# Reading the interface between a minibinder and a DUF1330 protein

The starting design is a helical minibinder of 88 residues. Its first helix lies across the helix and strands of its target, a DUF1330 domain-containing protein from Alphaproteobacteria.

Target sequence: MPAYMISHVTVTNKEKFDSYFDKTRAVGAKYGAKPVAIGAQPKMLNGESDGHQMVVVAEFESMEALDTWHNSDEYQALVPLREEGSIQHMVAYEARPLPQAQ

Starting binder sequence: NKISKQQVFAYYYMLKLMVLVVVDRHGGDEELEEKVAEALEEAYEDIVELGEDLTDEDVEEIFREALYSVLDEEIAEEAIREFLRRFR

In silico complex, binder last:
Amino acid sequence: MPAYMISHVTVTNKEKFDSYFDKTRAVGAKYGAKPVAIGAQPKMLNGESDGHQMVVVAEFESMEALDTWHNSDEYQALVPLREEGSIQHMVAYEARPLPQAQ
Amino acid sequence: NKISKQQVFAYYYMLKLMVLVVVDRHGGDEELEEKVAEALEEAYEDIVELGEDLTDEDVEEIFREALYSVLDEEIAEEAIREFLRRFR
């Protein structure tokens, strides 16, 4: 069952975030991450904004694959750049297949 | 038609992601991906430095020329086409 990593991002240091962004793409690919979407310029439809400027969505073949990526030495080595370059709220969801989506 | 600073920010990251995905699909190695990222970052800095009333077409052309400097034109156009499909 696929799992989705969803991160809401505010860039606080562009140089450090760009280093994180570029390197994490390559690391994610090694662990089967497939980019789904990246968006900016949020438009609030209901509720209060959390102030984030960007969203990144990636798909993994399973929650186990996503956990393996997130806990890997390769990804964890990038966490200092993530924290120095941005504020991110990252969440993972398992997705149930829809009858027609299979 | 004028593009805001925030829109250039969005275009840069969205385009970079699409280009790196397409390059990886075509078997590009880490060295090529670094050259692509550098070219796009330099183009982004040039756009910011110009500080003029650029249109989204102007910004697209600046990024296109950057991609042509490091990629085969066919690969660059594939990435731009996929980017435009999602952004528009």
């Amino acid at each position: 069952m696929p799992a989705y990593m969803i991160s809401h991002v505010t860039v606080t240091n562009k140089e450090k975030f760009d280093s994180y962004f570029d390197k994490t793409r390559a690391v994610g690919a090694k662990y089967g991450a497939k980019p789904v979407a990246i968006g900016a310029q949020p438009k609030m439809l209901n509720g209060e904004s959390d102030g984030h400027q960007m969203v990144v969505v990636a798909e993994f073949e399973s929650m186990e694959a996503l956990d393996t990526w997130h806990n890997s030495d390769e990804y964890q080595a990038l966490v200092p750049l993530r924290e120095e370059g941005s504020i991110q709220h990252m969440v993972a969801y398992e997705a149930r297949p829809l009858p027609q989506a299979q | 038609n004028k593009i805001s600073k925030q829109q250039v920010f969005a275009y840069y990251y969205m385009l970079k992601l699409m280009v790196l995905v397409v390059v990886d699909r075509h078997g590009g190695d880490e060295e090529l991906e670094e050259k692509v990222a550098e070219a796009l970052e330099e183009a982004y800095e040039d756009i910011v430095e110009l500080g003029e009333d650029l249109t989204d077409e102007d910004v697209e052309e600046i990024f296109r020329e950057a991609l042509y400097s490091v990629l085969d034109e066919e690969i660059a156009e594939e990435a731009i086409r996929e980017f435009l499909r999602r952004f528009r």

On that first helix, binder F9, Y13, M14 and L17 meet a largely nonpolar surface that includes target V11, F17, F21, P35, I38 and M54. Binder Y12 and Y13 hydrogen-bond to target D18, and binder K16 forms a salt bridge with target D22. From the second helix, binder E33 pairs with target R25, binder E41 sits near target D18, and binder Y44 rests against target K14.

All structures here are models, and every effect on binding is predicted from them rather than measured. Each round mutates the binder and compares the result with the baseline, the best design so far.

## Along the target's helix

Q: Is the Y44G version a better binder than the baseline?

A: No, it is predicted to be a poorer one. On the second helix, the Y44 ring lies against target K14, whereas glycine only grazes it. New contacts appear elsewhere, including binder F9 with target K14, but they apparently cannot make up for the missing ring. Glycine may also loosen the helix.

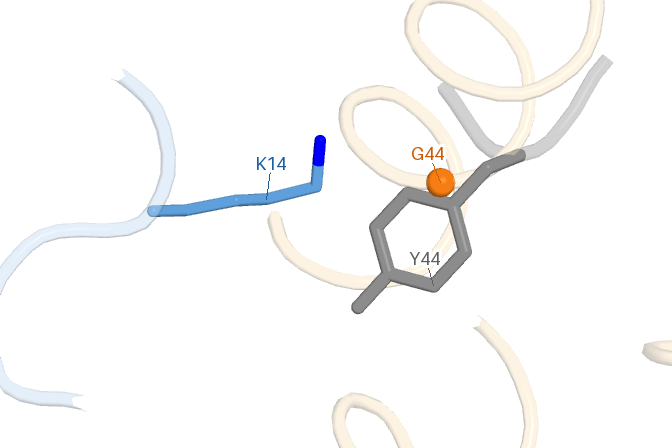
Y44G beside target K14, with the old side chain in gray, the new one in orange and target residues in blue. These views use one predicted model apiece and draw its polar contacts as dashes; only those that persist from model to model count as bonds in the text.

Q: Where does Y12D belong: stronger binder, weaker binder or no change?

A: Weaker binder, by prediction. Y12, on the first helix, hydrogen-bonds to target D18. With aspartate there, the complex cannot be modelled with confidence, so the new contacts are unknown. A plausible cause is that a hydrogen-bond donor gives way to a negative charge facing another negative charge.

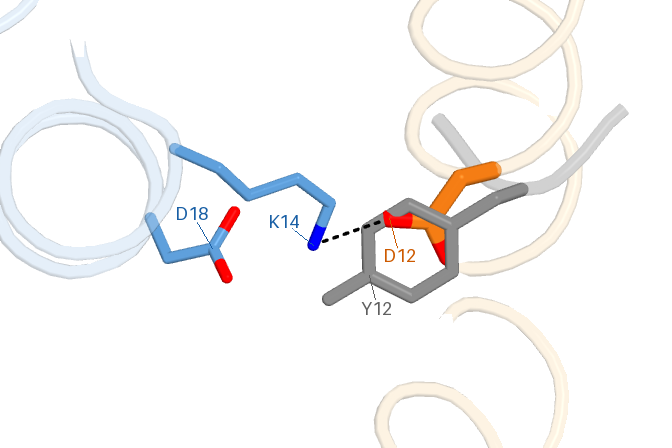
Y12D with target K14 and D18.

Q: Does the V21W variant bind more tightly than the baseline?

A: No, it is modelled as binding about as tightly. V21, late in the first helix, only brushes target P35, and tryptophan finds no consistent partner. Extra bulk seems to bring nothing at this fringe position.

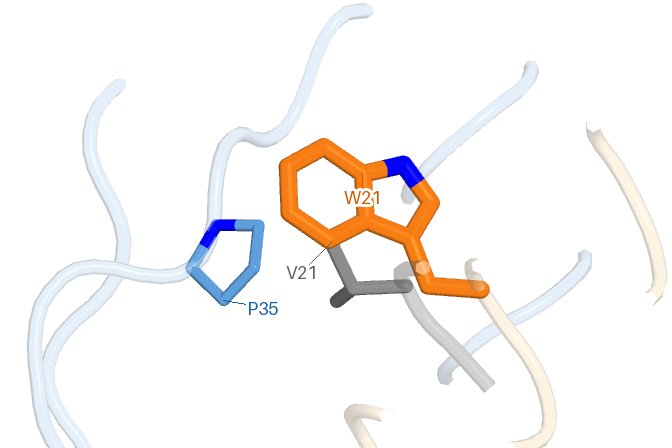
V21W near target P35.

Q: What would you expect from L20P?

A: Expect roughly unchanged binding. L20, on the first helix, leans on target R25, which proline hardly reaches. The hydrogen bond from binder Y12 to target D18 and the salt bridge from binder E33 to target R25 disappear, while binder Q6 gains contacts with target T10, Q53 and the V11 backbone. These shifts may offset each other, although proline usually disrupts a helix.

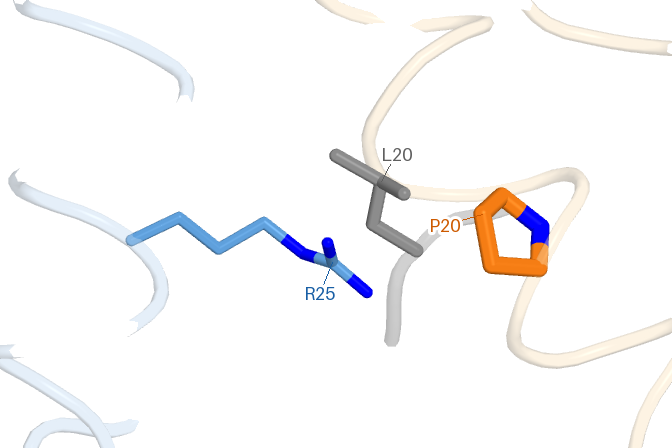
L20P beside target R25.

Q: How is binding affected by Y13E?

A: Negatively, in the prediction. Y13 is central to the first helix, nestling among target F17, D18, F21 and M54 and hydrogen-bonding to D18. The glutamate variant yields no reliable placement on the target. It probably suffers both from losing the ring and from bringing a negative charge into nonpolar surroundings next to an aspartate.

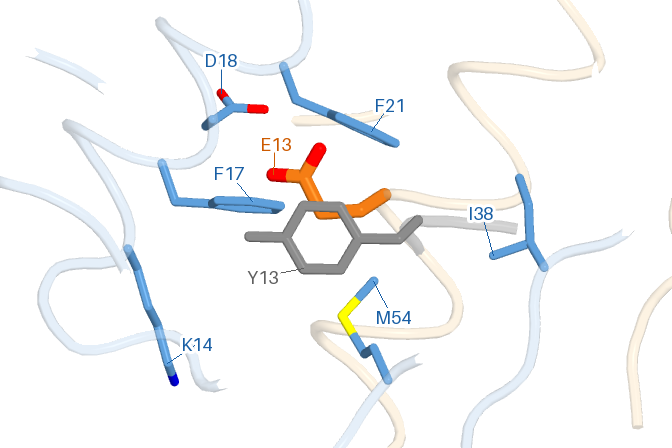
Y13E among target F17, D18, F21 and M54.

## Across the target's strands and loop

Q: Does L17W make a better binder?

A: Yes, it is predicted to make a far better one. L17, on the first helix, touches target R25, P35 and I38. Tryptophan keeps those partners and also reaches target F21, V56 and A58, while binder A10 settles against target I38, G39 and A40. The broad indole ring appears to fill a hydrophobic hollow between the target's helix and strands that leucine leaves partly empty. L17W joins the baseline.

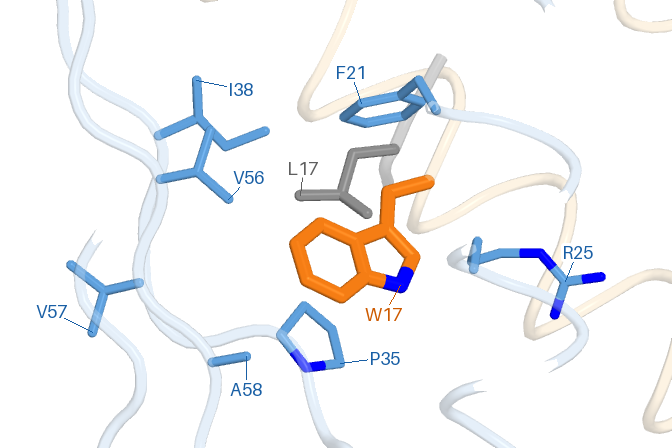
L17W among target F21, R25, P35, I38, V56 and A58.

Q: Is M14F stronger, weaker or no change?

A: Essentially no change is predicted. M14, on the first helix, covers target P35, A37 and I38. Phenylalanine keeps A37 and I38 but trades P35 for V36. This looks like an even exchange of nonpolar surface, and methionine stays.

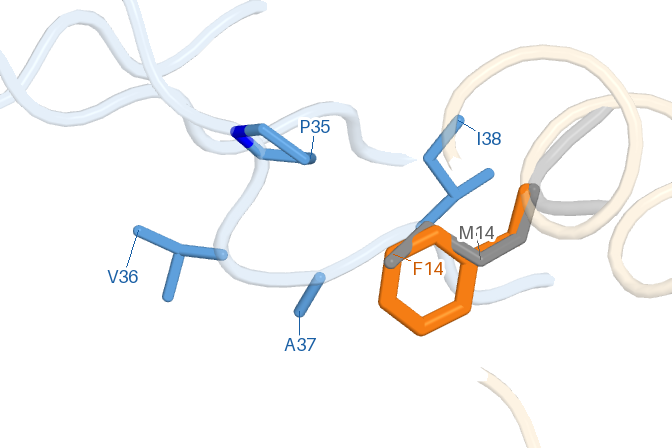
M14F over target P35, V36, A37 and I38.

Q: Does the Q7L variant hold the target more tightly?

A: No, less tightly, as computed. Near the start of the first helix, both glutamine and leucine lie against target Q41, so the contacts do not explain the drop. A polar side chain may simply suit this polar loop residue better.

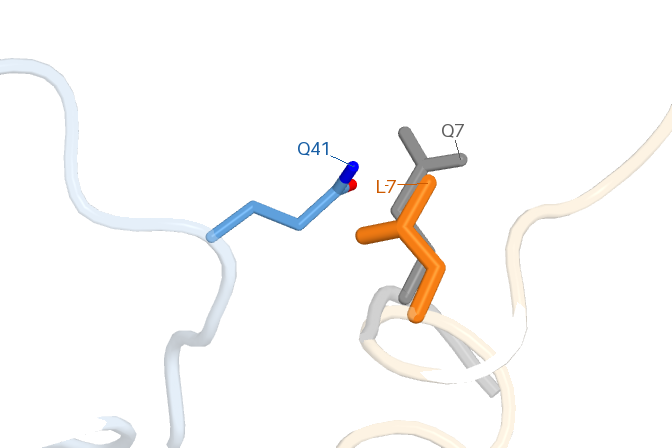
Q7L beside target Q41.

Q: What should we expect if A10S is applied?

A: Expect weaker binding. The small methyl group of A10, on the first helix, fits against target I38, G39 and A40, and serine keeps only G39. Its hydroxyl may be awkward in this close, nonpolar fit, where it would shed water without gaining a hydrogen bond to the target.

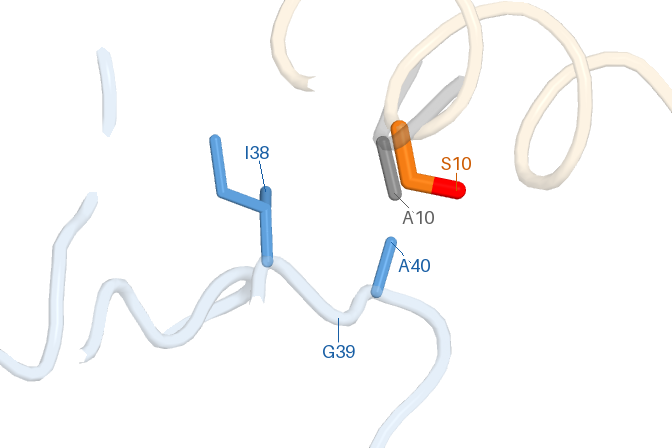
A10S against target I38, G39 and A40.

## Around the early turns of the binder's first helix

Q: What does F9W do to binding?

A: It lowers the predicted affinity. In the baseline, F9 sits against target V11 and M54. Tryptophan keeps both and adds target Q53, but binder Y12 loses its hydrogen bond to target D18. The larger ring may nudge the helix out of position, so added contact need not mean a better fit.

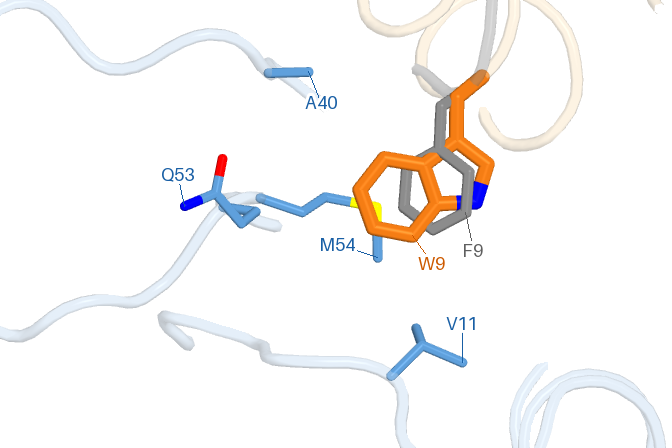
F9W with target V11, Q53 and M54.

Q: Is the Y12M version an improvement on the baseline?

A: No, it is a poorer binder in the models. Methionine cannot replace the hydrogen bond from Y12 to target D18, and it only skims target K14. Binder E41 also comes up against target D18 and near the like-charged D22. Together with Y12D, this suggests that tyrosine's reach and hydroxyl matter here, though L20P shows that the bond can be lost without a net penalty.

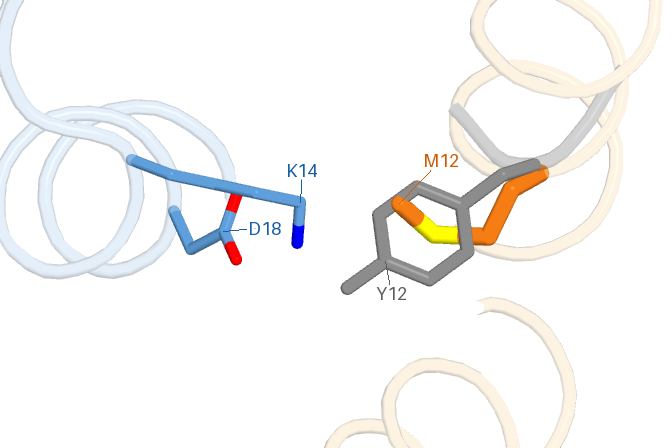
Y12M with target K14 and D18.

Q: Which bin does A10G fall into: stronger, weaker or no change?

A: No change, as modelled. Glycine gives up alanine's snug fit, retaining only faint contact with target I38 and A40, and binder S4 loses a hydrogen bond to target Q41. Since serine fares worse, this spot seems to tolerate a gap more readily than a hydroxyl. Alanine is retained.

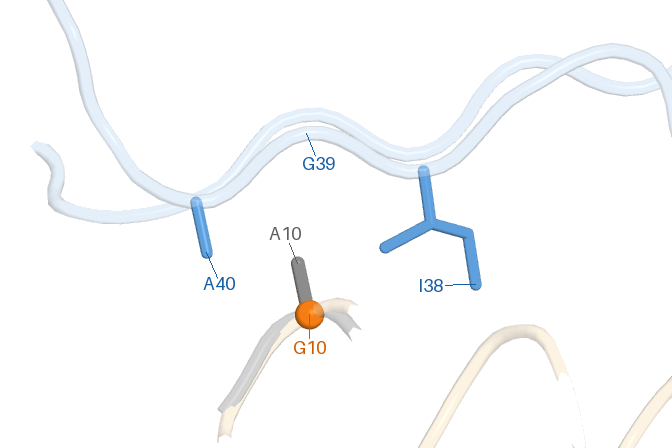
A10G against target I38, G39 and A40.

Q: Does F9I tighten binding?

A: No, it is predicted to loosen it. Phenylalanine spans target V11 and M54, while isoleucine loses V11 and scarcely meets M54. Being hydrophobic is apparently not enough, since the shorter, branched side chain lacks the ring's reach.

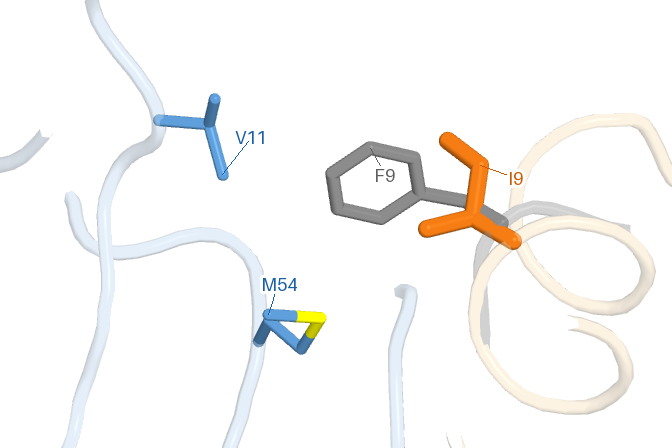
F9I with target V11 and M54.

## The rim of the interface

Q: What would you expect of A37N?

A: Weaker binding is expected. Binder A37, on the second helix, is just within reach of target D22, and asparagine forms a hydrogen bond to it. That gain does not explain the outcome. An exposed hydrogen bond may be worth little, and asparagine favors helices less than alanine does.

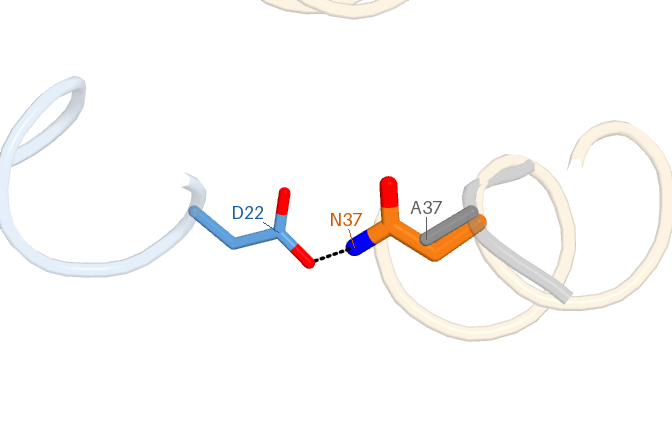
A37N beside target D22.

Q: How does binding respond to L20N?

A: Negatively, according to the model. Asparagine still rests on target R25, as leucine does, but binder A10 loses target I38 and G39, and binder W17 loses target A58. The cost may therefore come from a shift in how the first helix sits. Proline is tolerated here in the starting design, so leucine's own contact is unlikely to be the whole story.

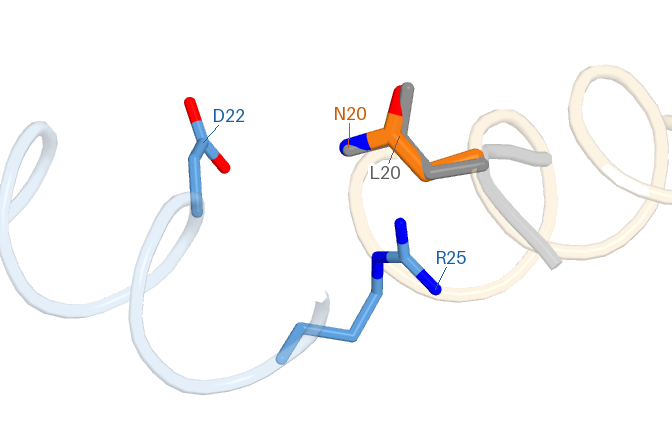
L20N with target D22 and R25.

Q: Is the F9Y version the better binder?

A: No, it is predicted to be far poorer. Tyrosine keeps target M54 and hydrogen-bonds to target Q53, but leaves target V11. Binder A10 also loses target A40, and binder Y12 its bond to target D18. Accommodating the hydroxyl may pull the ring and its helix out of place. Alongside F9W and F9I, this points to a site closely matched to phenylalanine.

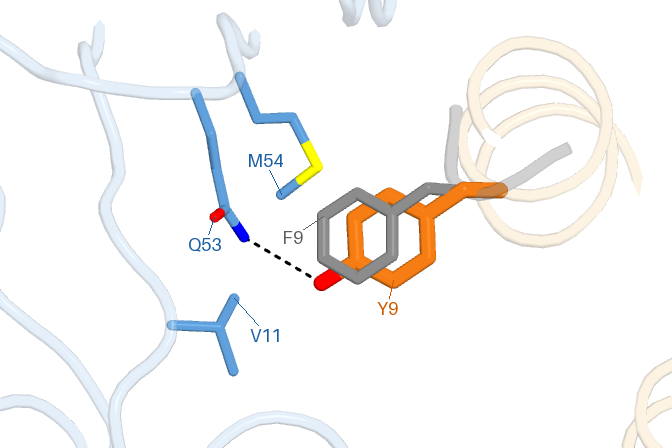
F9Y with target V11, Q53 and M54.

Q: Would you class R86V as stronger, weaker or unchanged?

A: Weaker, as computed. R86, on the fourth helix, lightly touches target P35 and V36. Valine makes no lasting contact, and binder M18 loses its hold on target P35. The long arginine may help support this edge, although its slight contact makes that explanation tentative.

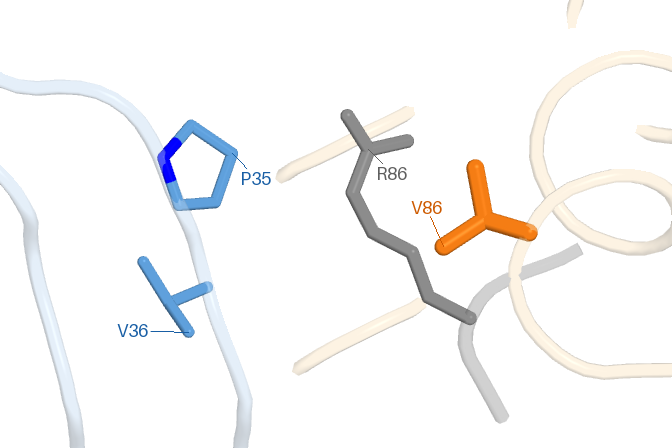
R86V near target P35 and V36.

Q: Does the E41N variant bind more tightly than the baseline?

A: Yes, more tightly, by prediction. E41, on the second helix, forms a salt bridge with target K14 but also lies close to the negative target D18. Neutral asparagine holds K14 through a hydrogen bond and removes the charge conflict. Relief from repulsion seems to outweigh the lost salt bridge. E41N joins L17W in the baseline.

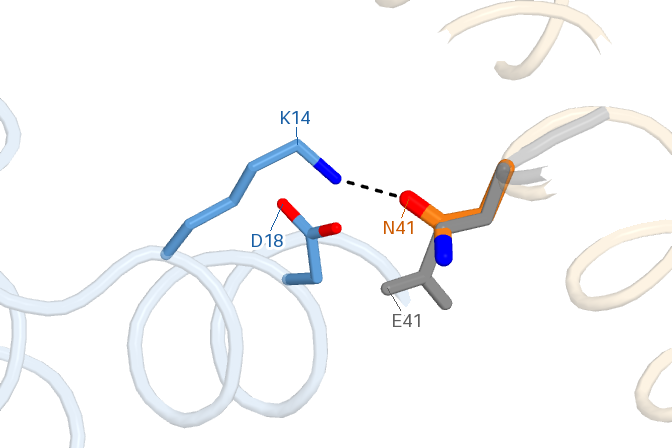
E41N with target K14 and D18.

Q: What would you expect if A37I were applied?

A: Expect weaker binding. Isoleucine presses against target D22, which alanine only approaches, while binder F9 loses target Q53 and binder Y12 its hydrogen bond to target D18. Both asparagine and isoleucine fare worse than alanine, suggesting that a larger side chain crowds this spot whether it is polar or not.

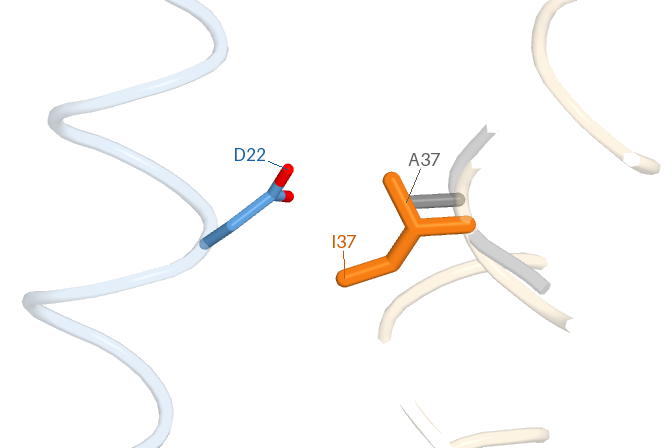
A37I beside target D22.

## The whole interface

The best design is L17W+E41N. Its interface is modelled with confidence, and it is predicted to bind far better than the starting design.

Final binder sequence: NKISKQQVFAYYYMLKWMVLVVVDRHGGDEELEEKVAEALNEAYEDIVELGEDLTDEDVEEIFREALYSVLDEEIAEEAIREFLRRFR

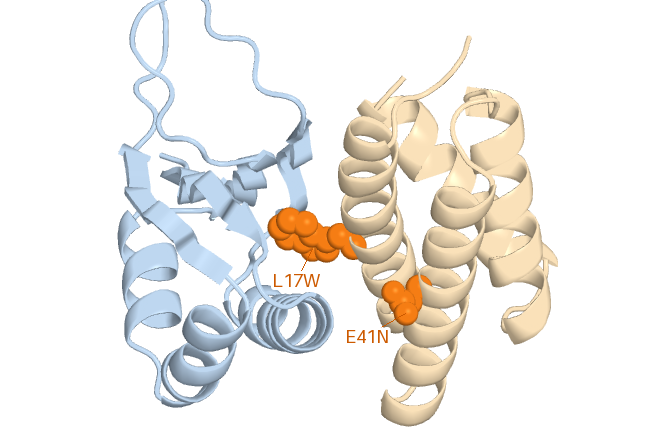
The final complex, with the target in pale blue, the binder in pale orange and the mutated side chains as orange spheres.

The predictions favor a binder whose first helix carries the interface, with each side chain sized to its site. Binder position 17 gains most from tryptophan, set among target F21, R25, P35, I38, V56 and A58. Position 9 prefers phenylalanine against target V11 and M54. Position 10 suits alanine or glycine beside target I38 and A40, and position 14 accepts methionine or phenylalanine.

Along the target's charged helix, the models favor binder Y12 and Y13 as hydrogen-bond partners for target D18, with the Y13 ring also covering target F17, F21 and M54. Target K14 is best served by neutral N41 and aromatic Y44 on the binder. Salt bridges from binder K16 to target D22, and from binder D24 and E33 to target R25, complete the modelled rim, though no mutation probes those binder residues directly. Binder Q7, L20 and R86 are worth keeping, for less certain reasons.

The predictions argue against negative charge near target D18, an added hydroxyl at binder position 9 or 10, a larger or smaller side chain at position 9, and extra bulk at position 37. They also caution against valuing a new hydrogen bond or contact by itself, since it may come at the expense of the fit elsewhere.